Helix-surface mutations in a three-helix minibinder against a DUF4230 domain-containing protein

The site addressed here posed a mixed chemical problem. A large aromatic side chain and several smaller nonpolar ones lay among lysines, arginines and glutamates, so a binder had to bury greasy surface while still pairing the charges around it. The target was the DUF4230 domain-containing protein from [Clostridium] aminophilum, and the binder was a minibinder of 89 residues. Structures and binding effects alike were computed with a structure prediction model; none was measured.

Target sequence: MNVMLTNASNMLHDTISSIPQAIKEQFSFEDPADSHDKVLENHGILGYTAADFEEAILGEQKQLRKIEVYESKVSDAVTLTETGLANLAIFTKSQVITYNGIATYTVDLSKLTKDSVILDETHKTVKLLIPHAELGVINIPSSGMEFSDTEHGWLAFGEIKLSADDLADVQTEASGRMEKKLEELNEKEKADRFAKLSVWEIYQPVVSAVSAEYKLEVEFE

Starting binder sequence: NKAIEEAEEAKERLFKKMIETLANLQKAILEKKIDSAFDLLMDAFSIQNSMILAGLDKTERGKKIFKILLDEKKKLRQAIDAMNKMEEQ

This is the structural model for those sequences.
Amino acid sequence: MNVMLTNASNMLHDTISSIPQAIKEQFSFEDPADSHDKVLENHGILGYTAADFEEAILGEQKQLRKIEVYESKVSDAVTLTETGLANLAIFTKSQVITYNGIATYTVDLSKLTKDSVILDETHKTVKLLIPHAELGVINIPSSGMEFSDTEHGWLAFGEIKLSADDLADVQTEASGRMEKKLEELNEKEKADRFAKLSVWEIYQPVVSAVSAEYKLEVEFE
Amino acid sequence: NKAIEEAEEAKERLFKKMIETLANLQKAILEKKIDSAFDLLMDAFSIQNSMILAGLDKTERGKKIFKILLDEKKKLRQAIDAMNKMEEQ
């Protein structure tokens, strides 16, 4: 699949250059300030429908299925305990592993449909309804793991040995608690404050390339 | 000739409209009216597209105005970030 090497600027230039020259001259792209007259003049020839904006916007979504709009730092600590003889505290070993993660929040643009694109021809507005930001992944890099020294009861000896599977299990539990912490701190709402601006930056040039007179508005479903 | 004169007047109207919109955007950001600032930013970029179609992106005046607009978009992101950080207190 050809994922367009797109940013908003590249997509705008590609769309405009694809318009036949005779049609460009008909629209008088050099004087958009007279758009009221040009819209009335052009409506019957090229027409601007919801489908024109839908095709431009929804074609772009195939490339960008999810976009990252916000990052939040989150950490969690796990205490590992290994108990020796008779499960007595004097034989207990413990170690604290601190996980430092980065939570990403994304808007899933693959959820956009024809119903997400609403044309208001009277106000020259295309409204794009987007889903709220959702927690994507919590990334815990190798440098984000901190190990305490192993604490020993008076008769416990040696270090706690961790297999790769043990570390994965502990990290999975830490990630679960991190997710709960992020939910309790309402980080999703903070992500939503960036979501509309971020999506708007992607699609504003696309809408403008269809018609310079139209403004893109981004709202939540 | 008259057609050329009208085209230059239309270009000047675009510059004037953009400058007014940028001033309102700057005010909205300073007043921390984030929703109003976002609406004005959307208006400014629509005007920018019209200016690009009119070839004003190639002029020095247009380039300066576009730089100010992009700076205001950055300031809006900074204002949102500042709002989020204050709520952590």

On the target, one helix presented K190, R193, F194, K196, L197, W200 and E201, and a neighboring strand presented K215, L216, E217, V218 and E219. Loop residues, among them F27 and A212, bordered the site. In the starting model, helix 2 of the binder placed F38, L41, M42 and F45 against the target's W200, and D43 formed a salt bridge with K215. Helix 3 ran alongside, with K73 and R77 paired to E201 and E87 paired to R193. Each mutant below was built on the parent sequence, meaning the best design up to that point.

The first mutant was R77S, in helix 3 of the binder. R77 packed on the target's L197, hydrogen bonded to S198 and formed a salt bridge with E201. Looking at R77S, the predicted binding verdict was unfavorable, by a plain margin, and the parent sequence was retained. The model gave no reliable placement for S77, so its contacts could not be read. A likely reason is that serine, short and uncharged, could not replace the arginine's charge pairing with E201.

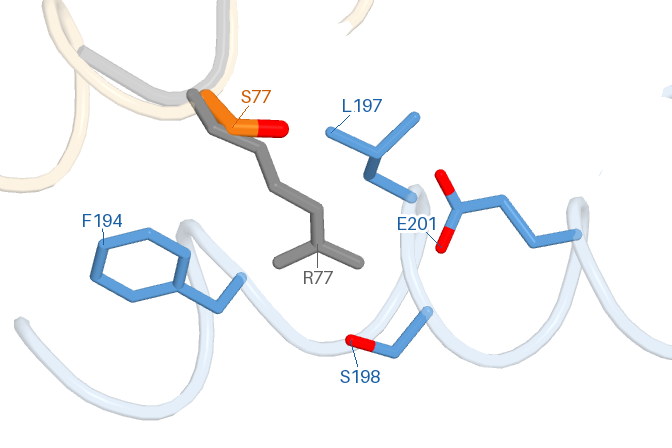
Close-up of R77S, with the variant laid onto the earlier design's pose, the old side chain in gray, the new one in orange and target residues F194, L197, S198 and E201 in blue. Only one of the repeated predictions is pictured each time, with dashes for its possible hydrogen bonds; a bond that most other predictions lack is treated as absent in the text.

The second mutant was K32L, in a loop of the binder. K32 made no steady contact with the target. Predicted binding after K32L was much stronger, and the mutation was carried into the parent sequence. L32 made no steady contact either. The modelled pose shifted, however, and contacts appeared elsewhere: binder F45 now packed on target Q26 and F27, and I52 packed on A22. Why a change at this loop position should have had so large an effect was not explained by the contacts.

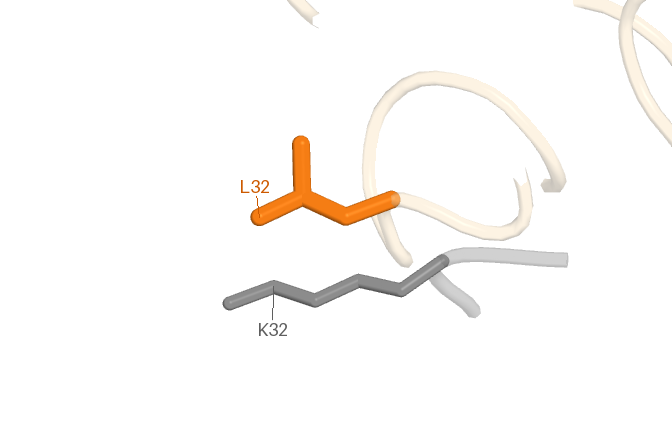
Close-up of K32L, where no target residue is close enough to be drawn.

N49D was examined next, in helix 2. In the parent sequence, the side chain of N49 hydrogen bonded to the target's S208 and to the backbone of A212, and it also packed on A212. The predicted call for N49D was a large reduction in binding, and the mutation was not kept. D49 held its hydrogen bond to S208 but lost both contacts with A212. Binder L41 no longer packed on W200, and F45 lost Q26 and F27. The neutral amide probably suited this spot better than a charged carboxylate of similar size.

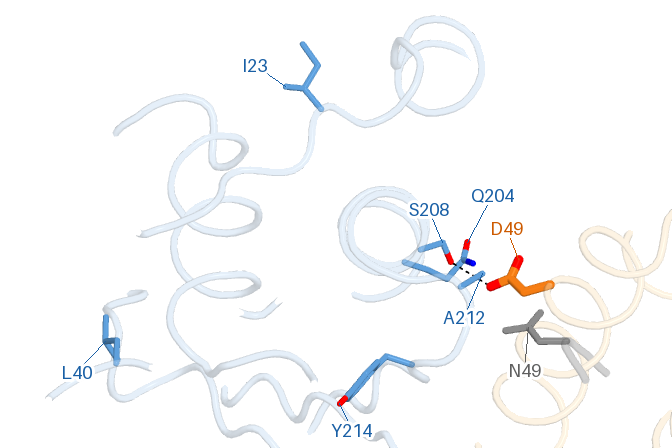
Close-up of N49D, with target residues I23, L40, Q204, S208, A212 and Y214.

The next mutant combined L53F in helix 2 with N84D in helix 3. L53 packed on the target's A212, while N84 packed on K190 and hydrogen bonded to R193. Owing to L53F+N84D, the complex was predicted to weaken greatly, and the parent sequence stood. Neither new side chain was placed with confidence. Because the two mutations were made together, the loss could not be assigned to either one, and the contacts offered no explanation.

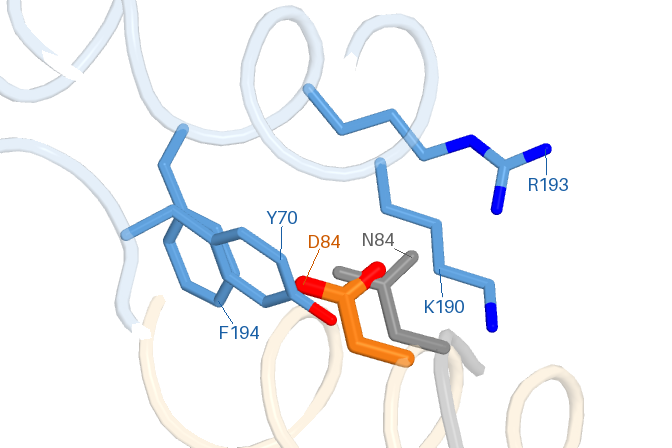
Close-up of N84D, with the variant laid onto the earlier design's pose and target residues Y70, K190, R193 and F194.

E87L changed a helix 3 residue whose carboxylate formed a salt bridge with the target's R193. Against the target, the E87L form was predicted to perform worse than the parent sequence, which therefore remained unchanged. L87 kept only a marginal contact with R193, although the neighboring E88 now packed on K190. The probable reason is charge: leucine cannot form a salt bridge with an arginine.

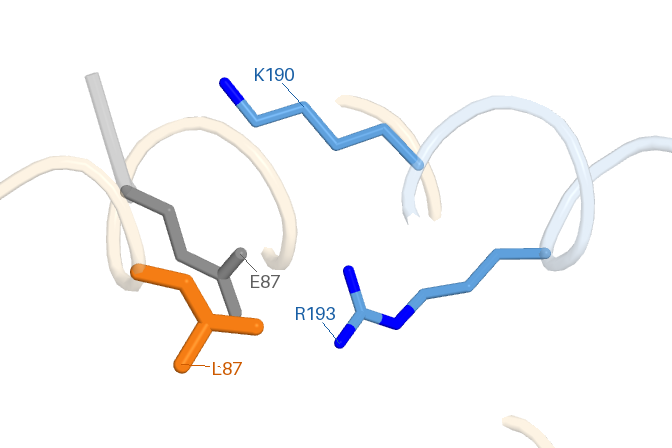
Close-up of E87L, with target residues K190 and R193.

L70D also lay in helix 3. The backbone of L70 hydrogen bonded to the target's Q26, and the residue packed on Q26 as well. L70D was expected to weaken binding, by a clear but not extreme margin, and was set aside. D70 made no steady contact with the target, and the contacts of F45 with Q26 and F27 and of I52 with A22 disappeared too. A charged side chain was probably a poor substitute for a nonpolar one that had been packed at the interface.

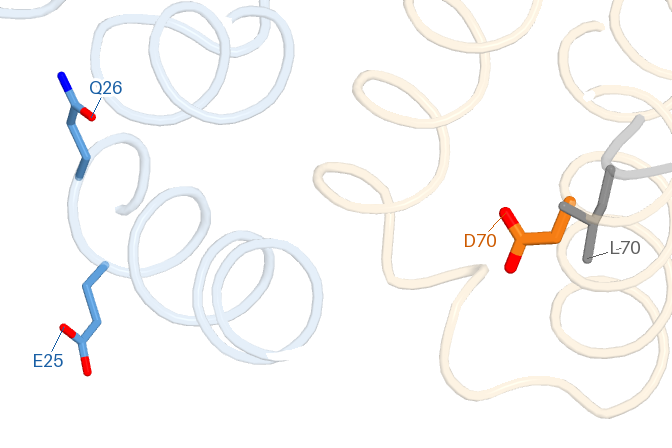
Close-up of L70D, with target residues E25 and Q26.

In the D81V mutant, the mutation fell in the middle of helix 3, where D81 had only a slight contact with the target's F194. Looking at D81V, the predicted verdict was favorable, a plain gain, and V81 entered the parent sequence alongside L32. V81 packed on F194. This came with losses elsewhere, as M42 no longer packed on K215 and N49 no longer hydrogen bonded to S208. The likely benefit was that a nonpolar side chain matched the phenylalanine better than a charged one did.

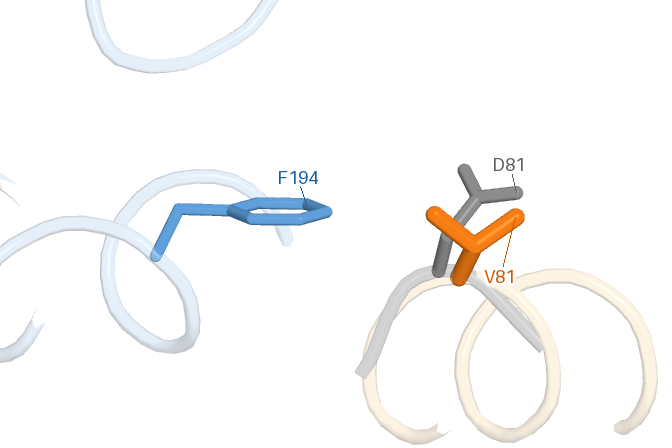
Close-up of D81V, with target residue F194.

S46A was a small change in helix 2, at a position where S46 packed on the target's K215. Predicted binding after S46A was about the same, and the parent sequence was left as it was. A46 packed on K215 just as the serine had. The hydroxyl group made no recorded hydrogen bond to the target, which may be why its removal cost little.

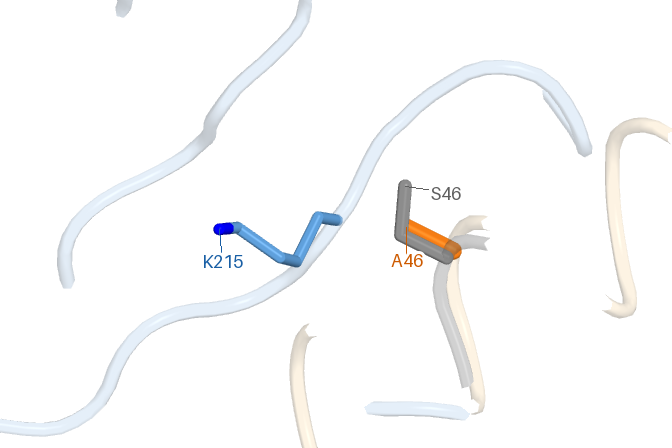
Close-up of S46A, with target residue K215.

The following mutant joined I52N in helix 2 to E87W in helix 3. I52 packed on the target's A22 and I23, and E87 formed its salt bridge with R193. The predicted call for I52N+E87W was a large reduction in binding, and neither mutation was kept. No dependable position was obtained for N52 or W87. Loss of the E87 charge may have contributed, since E87L had also been predicted to weaken binding, but the share due to I52N could not be separated.

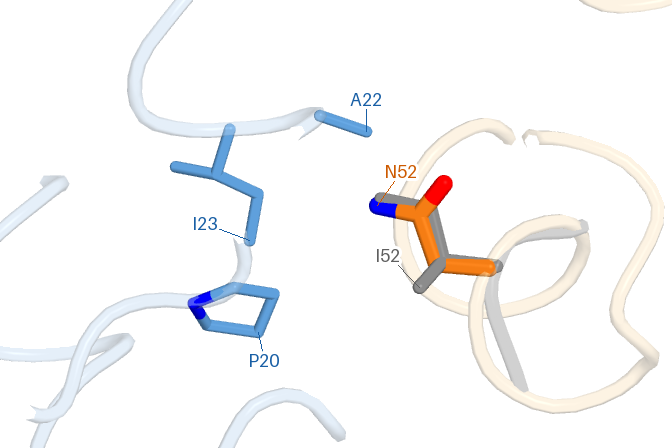
Close-up of I52N, with the variant laid onto the earlier design's pose and target residues P20, A22 and I23.

E88T addressed the residue beside E87, near the end of helix 3. E88 formed a salt bridge with the target's K190. With E88T, the complex was predicted to stay essentially as before, and the parent sequence did not change. T88 replaced the salt bridge with a hydrogen bond to K190. Keeping a polar partner for the lysine was perhaps enough here, even without the negative charge.

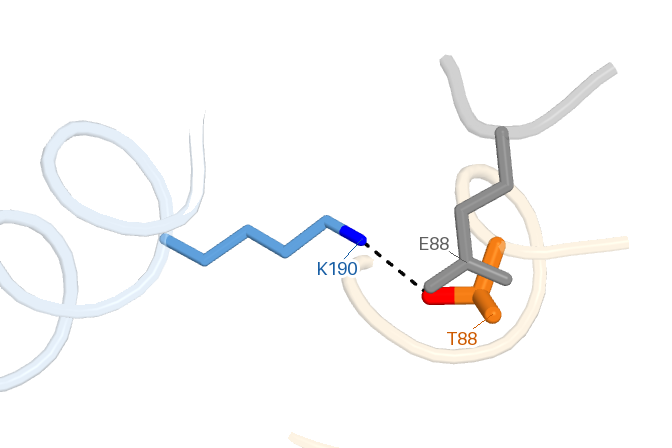
Close-up of E88T, with target residue K190.

F38H altered one of the aromatic residues of helix 2. F38 packed on the target's K196, L197, W200 and V218. Against the target, the F38H form was predicted to perform far worse than the parent sequence, and it was dropped. H38 still packed on K196 and L197 but no longer reached W200 or V218, and R77 lost its packing on F194. N49 regained its hydrogen bond to S208, which evidently did not compensate. Histidine is aromatic but smaller and more polar than phenylalanine, and so probably less suited to this largely nonpolar patch.

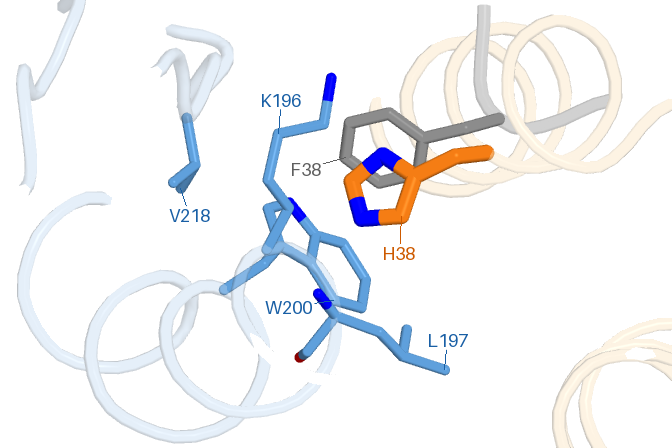
Close-up of F38H, with target residues K196, L197, W200 and V218.

F45M replaced another helix 2 aromatic, this time with a flexible nonpolar side chain. F45 packed on the target's I23, F27, W200 and Q204. F45M was expected to weaken binding severely, and F45 was retained. The model did not settle on a trustworthy position for M45, so the new contacts were unknown. As methionine is also nonpolar, the loss suggests that the aromatic ring itself mattered among these neighbors.

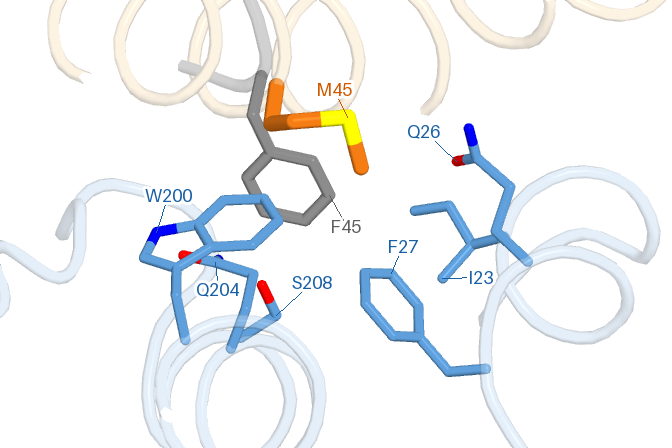
Close-up of F45M, with target residues I23, Q26, F27, W200, Q204 and S208.

The next mutant paired M42Q with S46A, one helical turn apart in helix 2. M42 packed on the target's W200 and E217, and S46 packed on K215. Looking at M42Q+S46A, the predicted verdict was favorable, again a plain gain, and both mutations joined the parent sequence. Q42 still packed on W200, and its side chain hydrogen bonded to the backbone of V218. A46 kept its packing on K215, and N49 again hydrogen bonded to S208. Since S46A alone had been neutral in the same parent sequence, the gain probably depended on M42Q, although M42Q was not tested by itself.

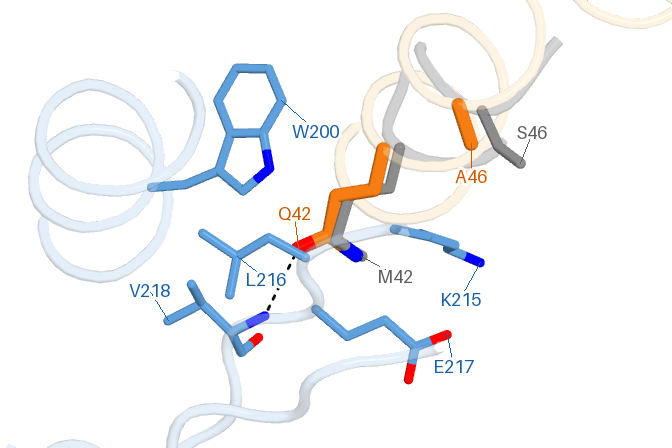
Close-up of M42Q and S46A, with target residues W200, K215, L216, E217 and V218.

K74D reversed a charge in helix 3. K74 made no steady contact with the target. Predicted binding after K74D was about the same, and the mutation was not adopted. D74 made no steady contact either, consistent with a position outside the interface.

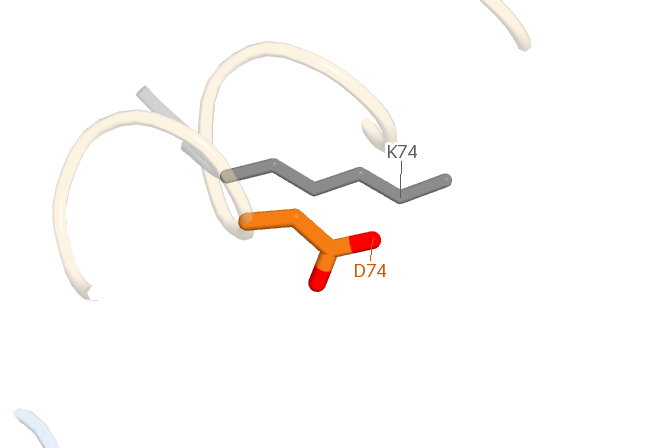
Close-up of K74D, where no target residue is close enough to be drawn.

K85E was a second charge reversal in helix 3, again at a residue without steady target contact. The predicted call for K85E was no real change in binding, and K85 was kept. E85 likewise touched nothing on the target consistently. The modelled pose shifted, but the contacts gave no sign that this mattered.

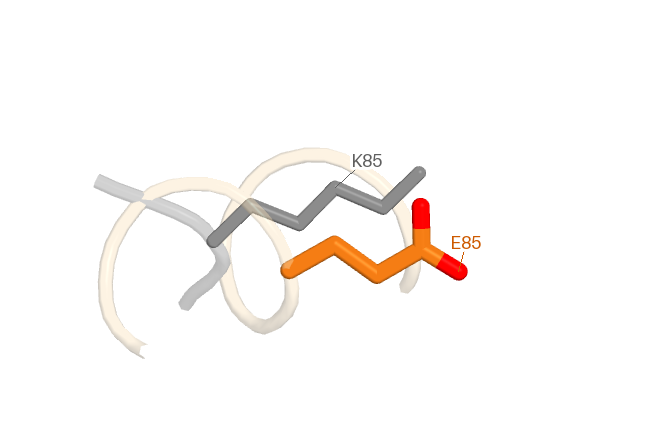
Close-up of K85E, where no target residue is close enough to be drawn.

The best design overall was therefore the parent sequence carrying K32L, M42Q, S46A and D81V, predicted to bind far better than the starting binder.

Final binder sequence: NKAIEEAEEAKERLFKKMIETLANLQKAILELKIDSAFDLLQDAFAIQNSMILAGLDKTERGKKIFKILLDEKKKLRQAIVAMNKMEEQ

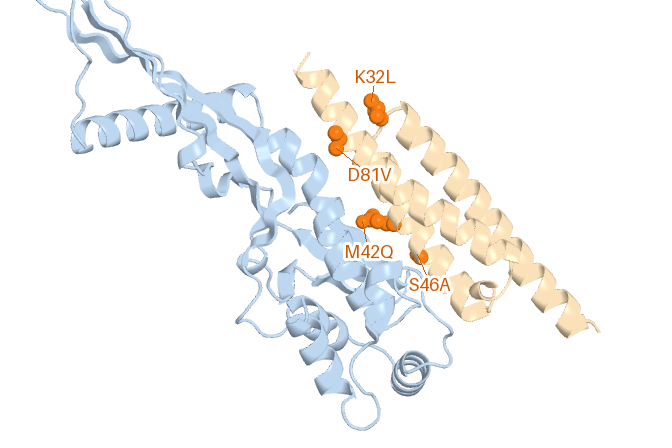
The whole final complex, with the target in pale blue, the binder in pale orange and the side chains that differ from the starting design as orange spheres.

Taken together, the predictions favored a binder that covered W200 and its neighbors with helix 2 and paired the surrounding charges with helix 3. Positions 38 and 45 called for phenylalanine; neither histidine at 38 nor methionine at 45 was an adequate substitute. Position 81 favored a nonpolar side chain against F194, and position 70 a nonpolar one near Q26. Position 42 appeared to favor glutamine, which could both pack on W200 and hydrogen bond to the strand, though that evidence came from a paired mutant. Position 46 needed only something small.

Among the polar contacts, R77 was best kept opposite S198 and E201, E87 opposite R193, and the neutral amide of N49 beside S208 and A212. Position 88 was more forgiving, accepting threonine as well as glutamate near K190. The cases for keeping L53, N84 and I52 were weaker, because each was changed only together with another residue. Leucine at position 32 was strongly favored for reasons the contacts did not reveal, while charge reversal at 74 or 85 made little difference. One unresolved feature remained in the final model: binder D39 sat close to the like-charged E219 of the target, and no mutant tested that position. What the predictions advised against was placing charge on the nonpolar contacts, trading away the core phenylalanines, or removing the charged partners of E201 and R193.